Researcher: Which surface does this minibinder cover? The target is human mitochondrial genome maintenance exonuclease 1 (MGME1).

Target sequence: VPQNWFPIFNPERSDKPNASDPSVPLKIPLQRNVIPSVTRVLQQTMTKQQVFLLERWKQRMILELGEDGFKEYTSNVFLQGKRFHEALESILSPQETLKERDENLLKSGYIESVQHILKDVSGVRALESAVQHETLNYIGLLDCVAEYQGKLCVIDWKTSEKPKPFIQSTFDNPLQVVAYMGAMNHDTNYSFQVQCGLIVVAYKDGSPAHPHFMDAELCSQYWTKWLLRLEEYTEKKKNQ

Starting binder, 88 residues: SPERLEEIIRKLEEAVKLFEEGKIEEALDILWEVLEELLELIEETGDPELYDILLRVMDALDLIDYGRPEEAIRILEEAIRRLEELIE

Predicted starting complex, target first:
């Protein structure tokens, strides 16, 4: 149980969109500072199990590809992920509804993979937007806030080379989502809140992406786990 | 410790039952717990048989994600037998 509990939801905020919606989704710029990012907190508090799985994977890849081949492989995976997020931001932006100019992006396997998900996404409220939790002292950069099948969600897009049909196989992704959600719900740059999450895992071969919907109850459960990871991070930094 | 090995066996047996009942997510939660417990025992004992069993449980987890639960169940049942042999 976290010692410094804080609520994920803000009862003073509505989750209902304003009928006079804005023409452009929010994109709050990320500020560099000394407070940690969500991804840094998670990376610095990996469990022994997570470290073991990562190191074993790295060793196997290096054995197969060599050191230089592994570096090239990881650089390429990072680039593919970056291009995927850039394509999604372009597709979801009202200013860049450029189907005809972006046809090559739509033919990407990862983009093909998410087409059935995108049909259910509407009402985009934020894209690639910074969040800060001033009380808990962490920052993040969320991918998207939009309605998915009628529910306003923090949406996180992931690429994967292996199938992830179950949320249990997505490791820390649920923690990332709820950390962004909790920060956004208490960030003065935002006037609304979000109570649901969605993780979308996309595949290079265009196979249908796996959505992992997180309702408010599930988000609250993962929020408690996020708070424990944040406490662990804070304690480690005191001892450094 | 025979008590910790017996607990791991019980969890594996429960996970197999849950997979057979189609309760995949509950079974996966248990398998991730089993991996954690095996890693702790391996760290404490250095037992290569436990390490090999860990790798088999990881294979079963992959098979579940690839939609091959029957193969995963066979691997888990083998792991149970190997753990039982360690207890004698």
């Amino acid at each position: 149980v976290p010692q410094n509990w804080f609520p994920i939801f803000n009862p003073e905020r509505s989750d209902k969109p304003n009928a006079s919606d804005p023409s452009v989704p929010l994109k709050i710029p990320l500020q560099r500072n000394v407070i940690p990012s969500v991804t840094r907190v998670l990376q610095q508090t990996m469990t022994k199990q997570q470290v073991f799985l990562l190191e074993r994977w790295k060793q196997r890849m290096i054995l197969e590809l060599g050191e230089d081949g592994f570096k090239e492989y990881t650089s390429n995976v990072f680039l593919q992920g970056k291009r995927f997020h850039e394509a999604l931001e372009s597709i979801l932006s009202p200013q860049e509804t450029l189907k005809e100019r972006d046809e090559n992006l739509l033919k990407s396997g990862y983009i093909e993979s998410v087409q059935h998900i995108l049909k259910d996404v509407s009402g985009v409220r934020a894209l690639e937007s910074a969040v800060q939790h001033e009380t808990l002292n962490y920052i993040g950069l969320l991918d998207c806030v939009a309605e998915y099948q009628g529910k306003l969600c923090v949406i996180d897009w992931k690429t994967s080379e292996k199938p992830k049909p179950f949320i249990q196989s997505t490791f820390d992704n649920p923690l990332q989502v709820v950390a962004y959600m909790g920060a956004m719900n208490h960030d003065t740059n935002y006037s609304f809140q979000v109570q649901c999450g969605l993780i979308v895992v996309a595949y290079k071969d265009g196979s249908p992406a796996h959505p992992h919907f997180m309702d408010a109850e599930l988000c609250s459960q993962y929020w408690t786990k996020w708070l424990l990871r944040l406490e662990e991070y804070t304690e480690k930094k005191k001892n450094q | 410790s025979p008590e910790r090995l017996e607990e791991i066996i019980r969890k594996l047996e429960e996970a197999v039952k849950l997979f057979e009942e189609g309760k995949i997510e509950e079974a996966l939660d248990i398998l991730w717990e089993v991996l954690e417990e095996l890693l702790e025992l391996i760290e404490e004992t250095g037992d290569p048989e436990l390490y090999d069993i860990l790798l088999r449980v990881m294979d079963a987890l992959d098979l579940i994600d690839y939609g091959r639960p029957e193969e995963a169940i066979r691997i888990l049942e083998e792991a149970i037998r190997r753990l039982e042999e360690l207890i004698e």

Modeller: Its second and third helices cover a target helix bearing Lys48, Gln49, Phe52, Leu53 and Arg56, plus a region of loops and a short helix from Lys162 to Phe171. Exposed hydrophobic side chains sit there among polar and positively charged ones. All structures and binding outcomes here are computational estimates, and none has been measured.

Researcher: What does D52E/Y66L do in the binder's third helix?

Modeller: It ranks slightly worse, so the starting design remains the incumbent, our best so far. Neither aspartate nor glutamate at binder position 52 keeps a steady hold on the target. Leu66 meets target Pro163 as Tyr66 does. An aromatic ring may suit proline better, but the two substitutions are not separated.

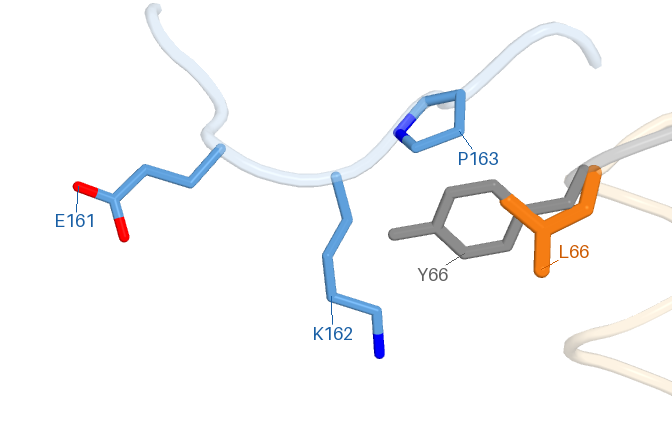
Y66L beside target Glu161, Lys162 and Pro163, with the old side chain gray, the new one orange and target residues blue. Each close-up shows one of several predicted models, with close polar atoms joined by dashes; the text goes by what most predictions agree on, which may be fewer bonds.

Researcher: And D52E/D65E, in the same helix?

Modeller: This candidate is inferior by the score. Binder Asp65 rests against target Pro165 and hydrogen-bonds to Ser169. The longer Glu65 keeps that bond and leans on the serine but leaves the proline, while binder Asp29 loses its hydrogen bond to target Gln168. With position 52 still disengaged, the extra length at 65 may be disturbing the fit.

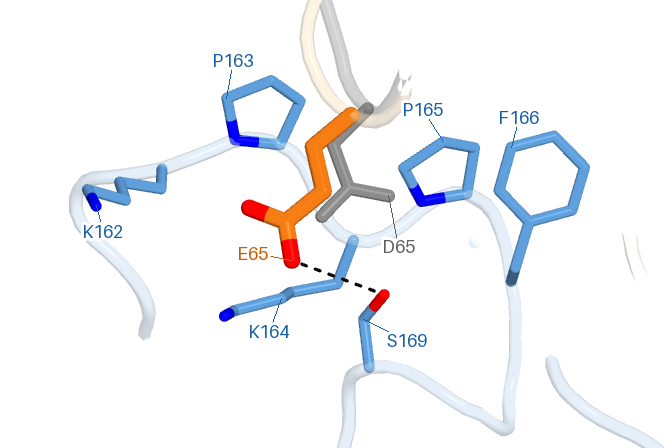
D65E with the target loop around Pro165 and Phe166, and Ser169.

Researcher: How about E25Q/D52E?

Modeller: It is predicted to diminish binding slightly. Glu25, on the binder's second helix, lies against target Phe166 and Gln168, whereas neutral Gln25 retains only Gln168. That loss could matter, though Glu52 may contribute despite having no steady contact.

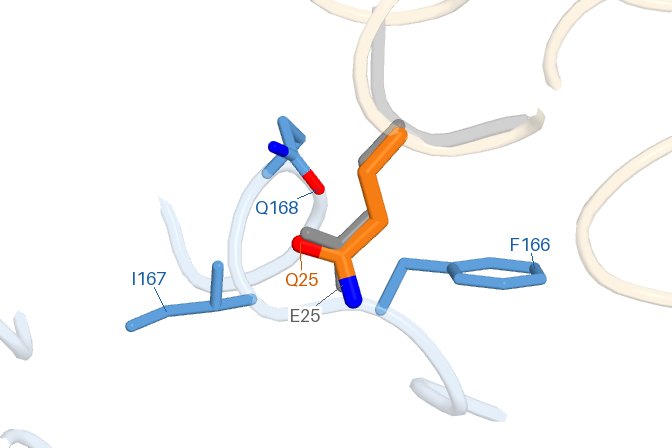
E25Q near target Phe166, Ile167 and Gln168.

Researcher: What comes of E36M/D52E?

Modeller: The pair is computed to be slightly unfavorable. Glu36, on the binder's second helix, only grazes target Gln49, while Met36 settles against both Lys48 and Gln49. Position 52 again adds nothing at the interface, so the contacts don't explain the decline.

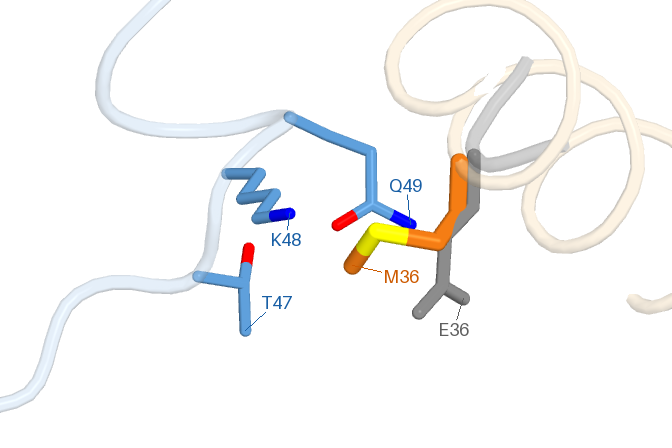
E36M alongside target Thr47, Lys48 and Gln49.

Researcher: What about L35M/M58I, one substitution in each contacting helix?

Modeller: That ranks better and becomes the incumbent. Binder Leu35 scarcely reaches target Gln49, but the longer, flexible Met35 fits against Gln49 and Leu53. Ile58 preserves the old methionine's contacts with target Phe52 and Leu53 while giving up Arg56. Binder Glu36 now engages target Gln49, and binder Leu39 reaches Lys48. The pair probably seats the target helix more snugly, though neither substitution can claim that alone.

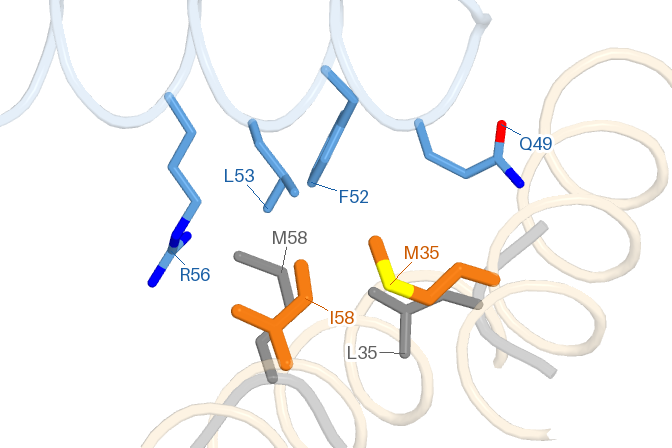
L35M/M58I with target Gln49, Phe52, Leu53 and Arg56.

Researcher: On that background, what does E36Y do?

Modeller: It is predicted to boost binding and is carried forward. Binder Glu36 contacts target Gln49, and Tyr36 extends this to Lys48. Its broad ring plausibly offers a good surface for the carbon stems of those polar side chains.

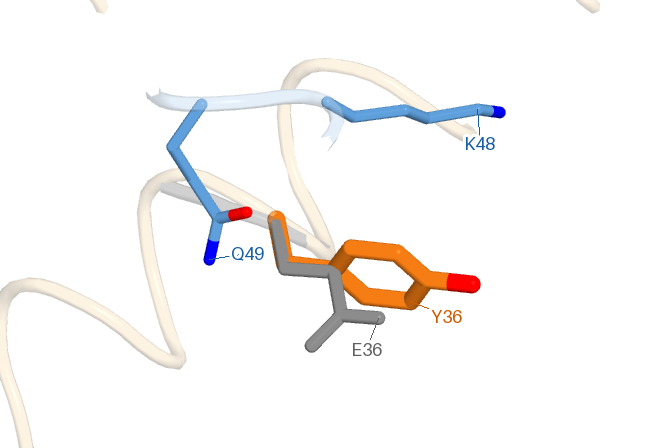
E36Y next to target Lys48 and Gln49.

Researcher: How does Y36E/D52E/L61M compare?

Modeller: It is about level by the score, and the incumbent stays. Glu36 gives up target Lys48, and binder positions 52 and 61 lack steady contacts before and after. Meanwhile, binder Glu25 picks up target Phe166, and binder Trp32 hydrogen-bonds to the backbone of Gln168. These gains might offset the missing ring.

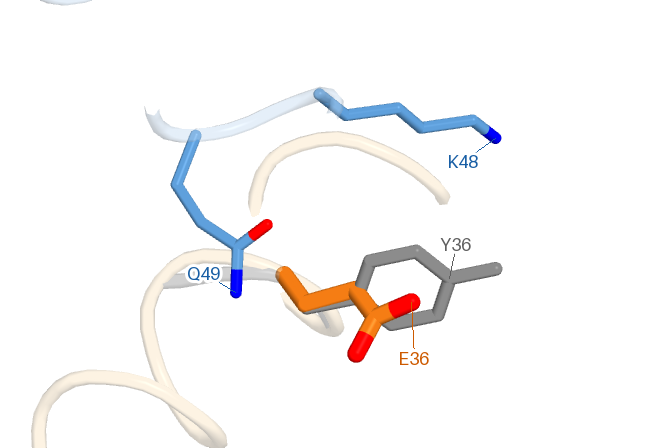
Y36E beside target Lys48 and Gln49.

Researcher: And Y36N alone?

Modeller: This is predicted to impair binding. The small Asn36 keeps target Gln49 but loses Lys48, and binder Glu40 loses its salt bridge to that lysine. The same Glu25 and Trp32 gains appear here, so they don't reliably compensate for removing tyrosine.

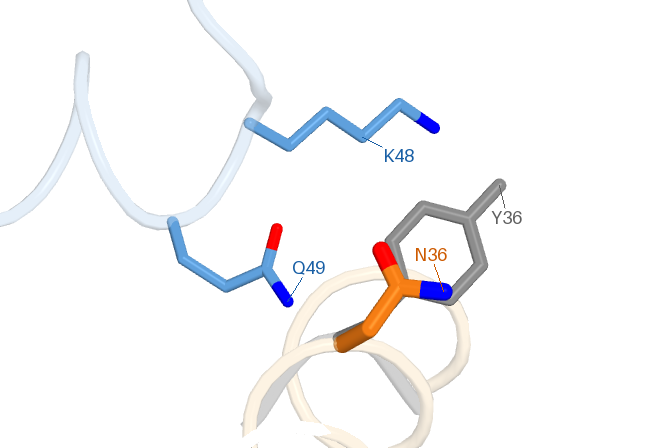
Y36N with target Lys48 and Gln49.

Researcher: What happens with L61W, in the third helix?

Modeller: It ranks far worse. Binder Leu61 has no lasting contact with the target, and with tryptophan there the binder cannot be placed reliably. That leaves no trustworthy new contacts to explain the drop.

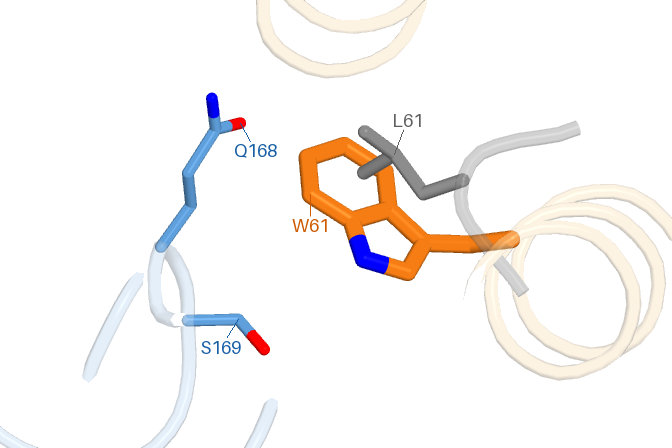
L61W near target Gln168 and Ser169.

Researcher: Where does Y36E/L39I/L55I land?

Modeller: It roughly ties with the incumbent and is not kept. Binder Ile39 touches target Lys48, Gln49 and Phe52 just as leucine does, while Ile55 adds target Phe52 to the existing Arg56 contact. Binder Glu25 gains Phe166, but target Lys48 loses both its contact with position 36 and its salt bridge with binder Glu40. Gains and losses may cancel.

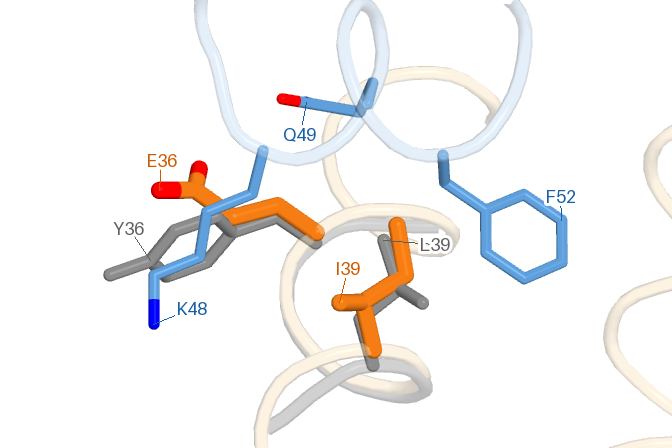
L39I and Y36E beside target Lys48, Gln49 and Phe52.

Researcher: What about L39I/L61W?

Modeller: This candidate is superior by the score and takes over as incumbent. Ile39 keeps leucine's partners, while Trp61 reaches what Leu61 does not, lying against target Gln168 and hydrogen-bonding to Ser169. Its large ring system, with a hydrogen-bond donor, suits both roles. Binder Trp32 also gains target Gln50, and binder Leu55 gains Phe52. Since L61W alone ranks far worse, tryptophan apparently depends on Ile39, perhaps through a small shift in seating. The unchanged contacts at 39 don't reveal how.

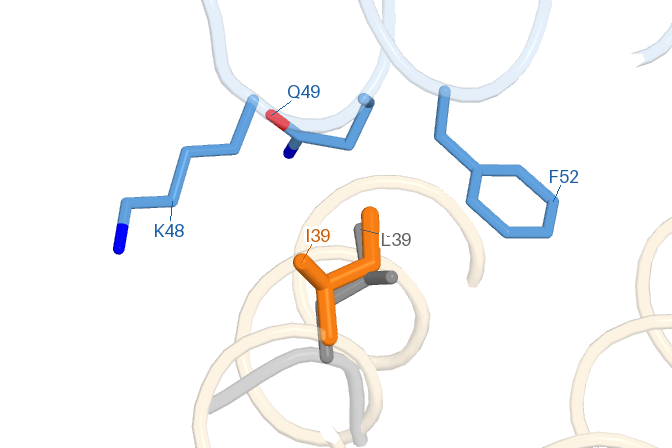
L39I among target Lys48, Gln49 and Phe52.

Researcher: How does Y36E/D52L/Y66E fare?

Modeller: It is computed to be strongly unfavorable, with no dependable placement on the target. It removes the binder tyrosines that cover target Lys48, Gln49 and Pro163, and makes the noncontacting position 52 hydrophobic. Y36E appears in earlier ties, which casts suspicion on the other substitutions or the combination, without isolating a cause.

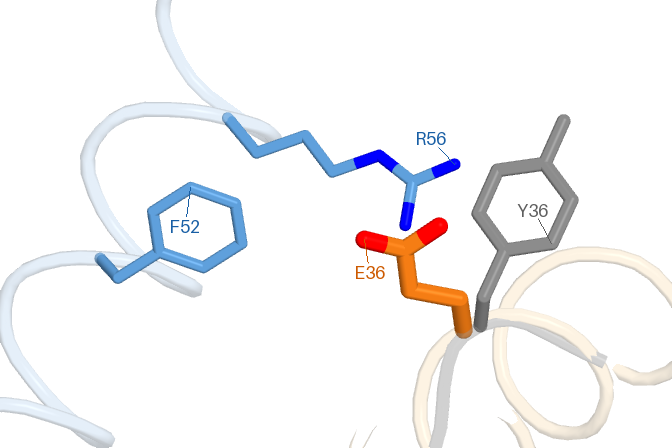
Y36E, with the old binder overlaid on the new pose and target Phe52 and Arg56 drawn.

Researcher: And I24D, in the second helix?

Modeller: Binding is predicted to diminish sharply, and the arrangement of the complex becomes uncertain. Binder Ile24 sits against target Phe166. A short, charged aspartate is a poor partner for that ring and may also destabilize the binder's helix.

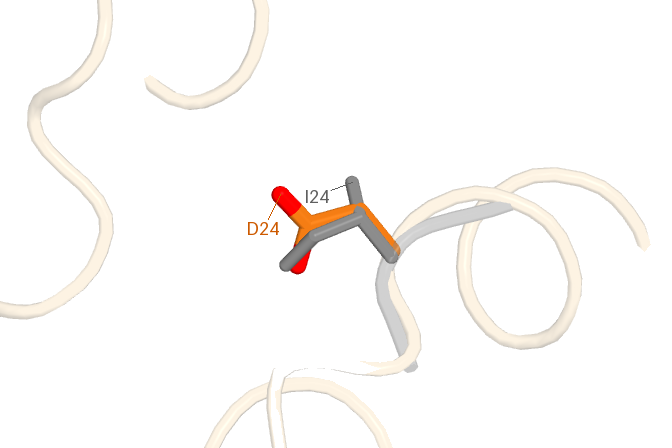
I24D, with the old binder superimposed on the new pose and no target residue near enough to draw.

Researcher: What does I39Q/W61T give?

Modeller: It is far inferior by the score. Binder Gln39 keeps target Lys48 and Phe52 and hydrogen-bonds to the lysine's backbone, but leaves Gln49. The small Thr61 loses target Gln168 and Ser169. Binder Trp32 also parts from Gln50, and Met35 from Gln49 and Leu53. New salt bridges join binder Asp59 to target Arg56 and binder Asp65 to target Lys162, yet they apparently cannot replace the lost packing.

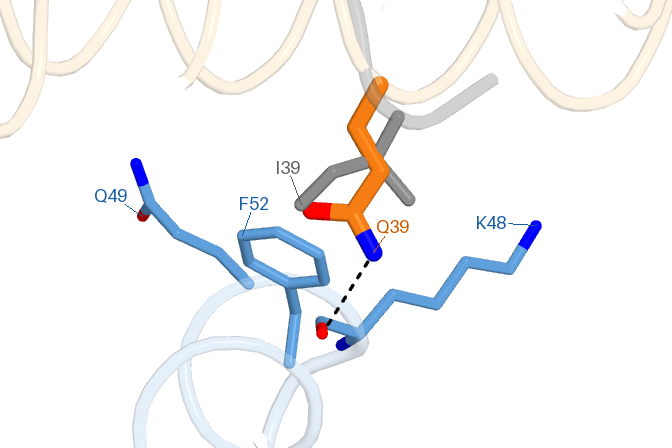
I39Q with target Lys48, Gln49 and Phe52.

Researcher: Which design comes out best overall?

Modeller: The one carrying L35M/E36Y/L39I/M58I/L61W, which ranks far better than the start and has a confidently predicted interface.

Its sequence is: SPERLEEIIRKLEEAVKLFEEGKIEEALDILWEVMYELIELIEETGDPELYDILLRVIDAWDLIDYGRPEEAIRILEEAIRRLEELIE

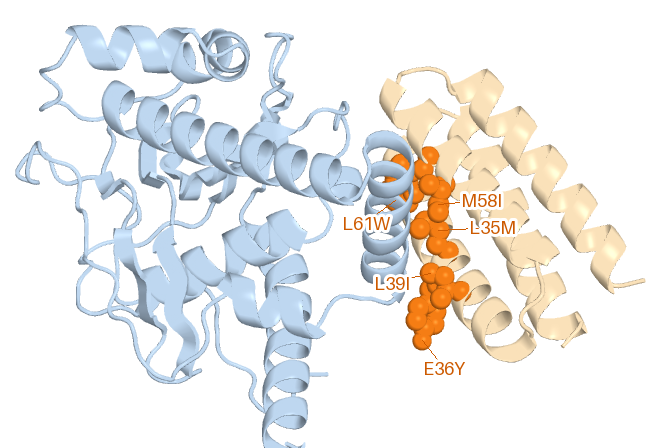
The whole final complex, with the target pale blue, the binder pale orange and side chains that differ from the start as orange spheres.

Researcher: So what does this target want from a binder?

Modeller: The predictions favor hydrophobic and aromatic packing edged with polar bonds. Against the target helix, they favor binder Met35 and Ile58 together around Leu53, Tyr36 across Lys48 and Gln49, and Ile39 reaching Phe52. Binder Tyr51, Leu54 and Leu55 also surround that phenylalanine, while Glu40 and Glu43 pair with the lysine. Binder Trp32, never varied, spans both target regions, from Gln49 to Phe171.

In the other region, the favored design sets nonpolar Ile24, Leu28 and Ile64 against target Phe166, and Tyr66 against target Pro163. Binder Asp29 and Asp65 hydrogen-bond to target Gln168 and Ser169 respectively. Binder Trp61 engages both, but is favored only alongside Ile39.

The predictions argue against aspartate at binder position 24, asparagine at 36, and making 39 and 61 polar together. More tentatively, since other substitutions accompany them, they discourage lengthening Asp65 or replacing the ring of Tyr66.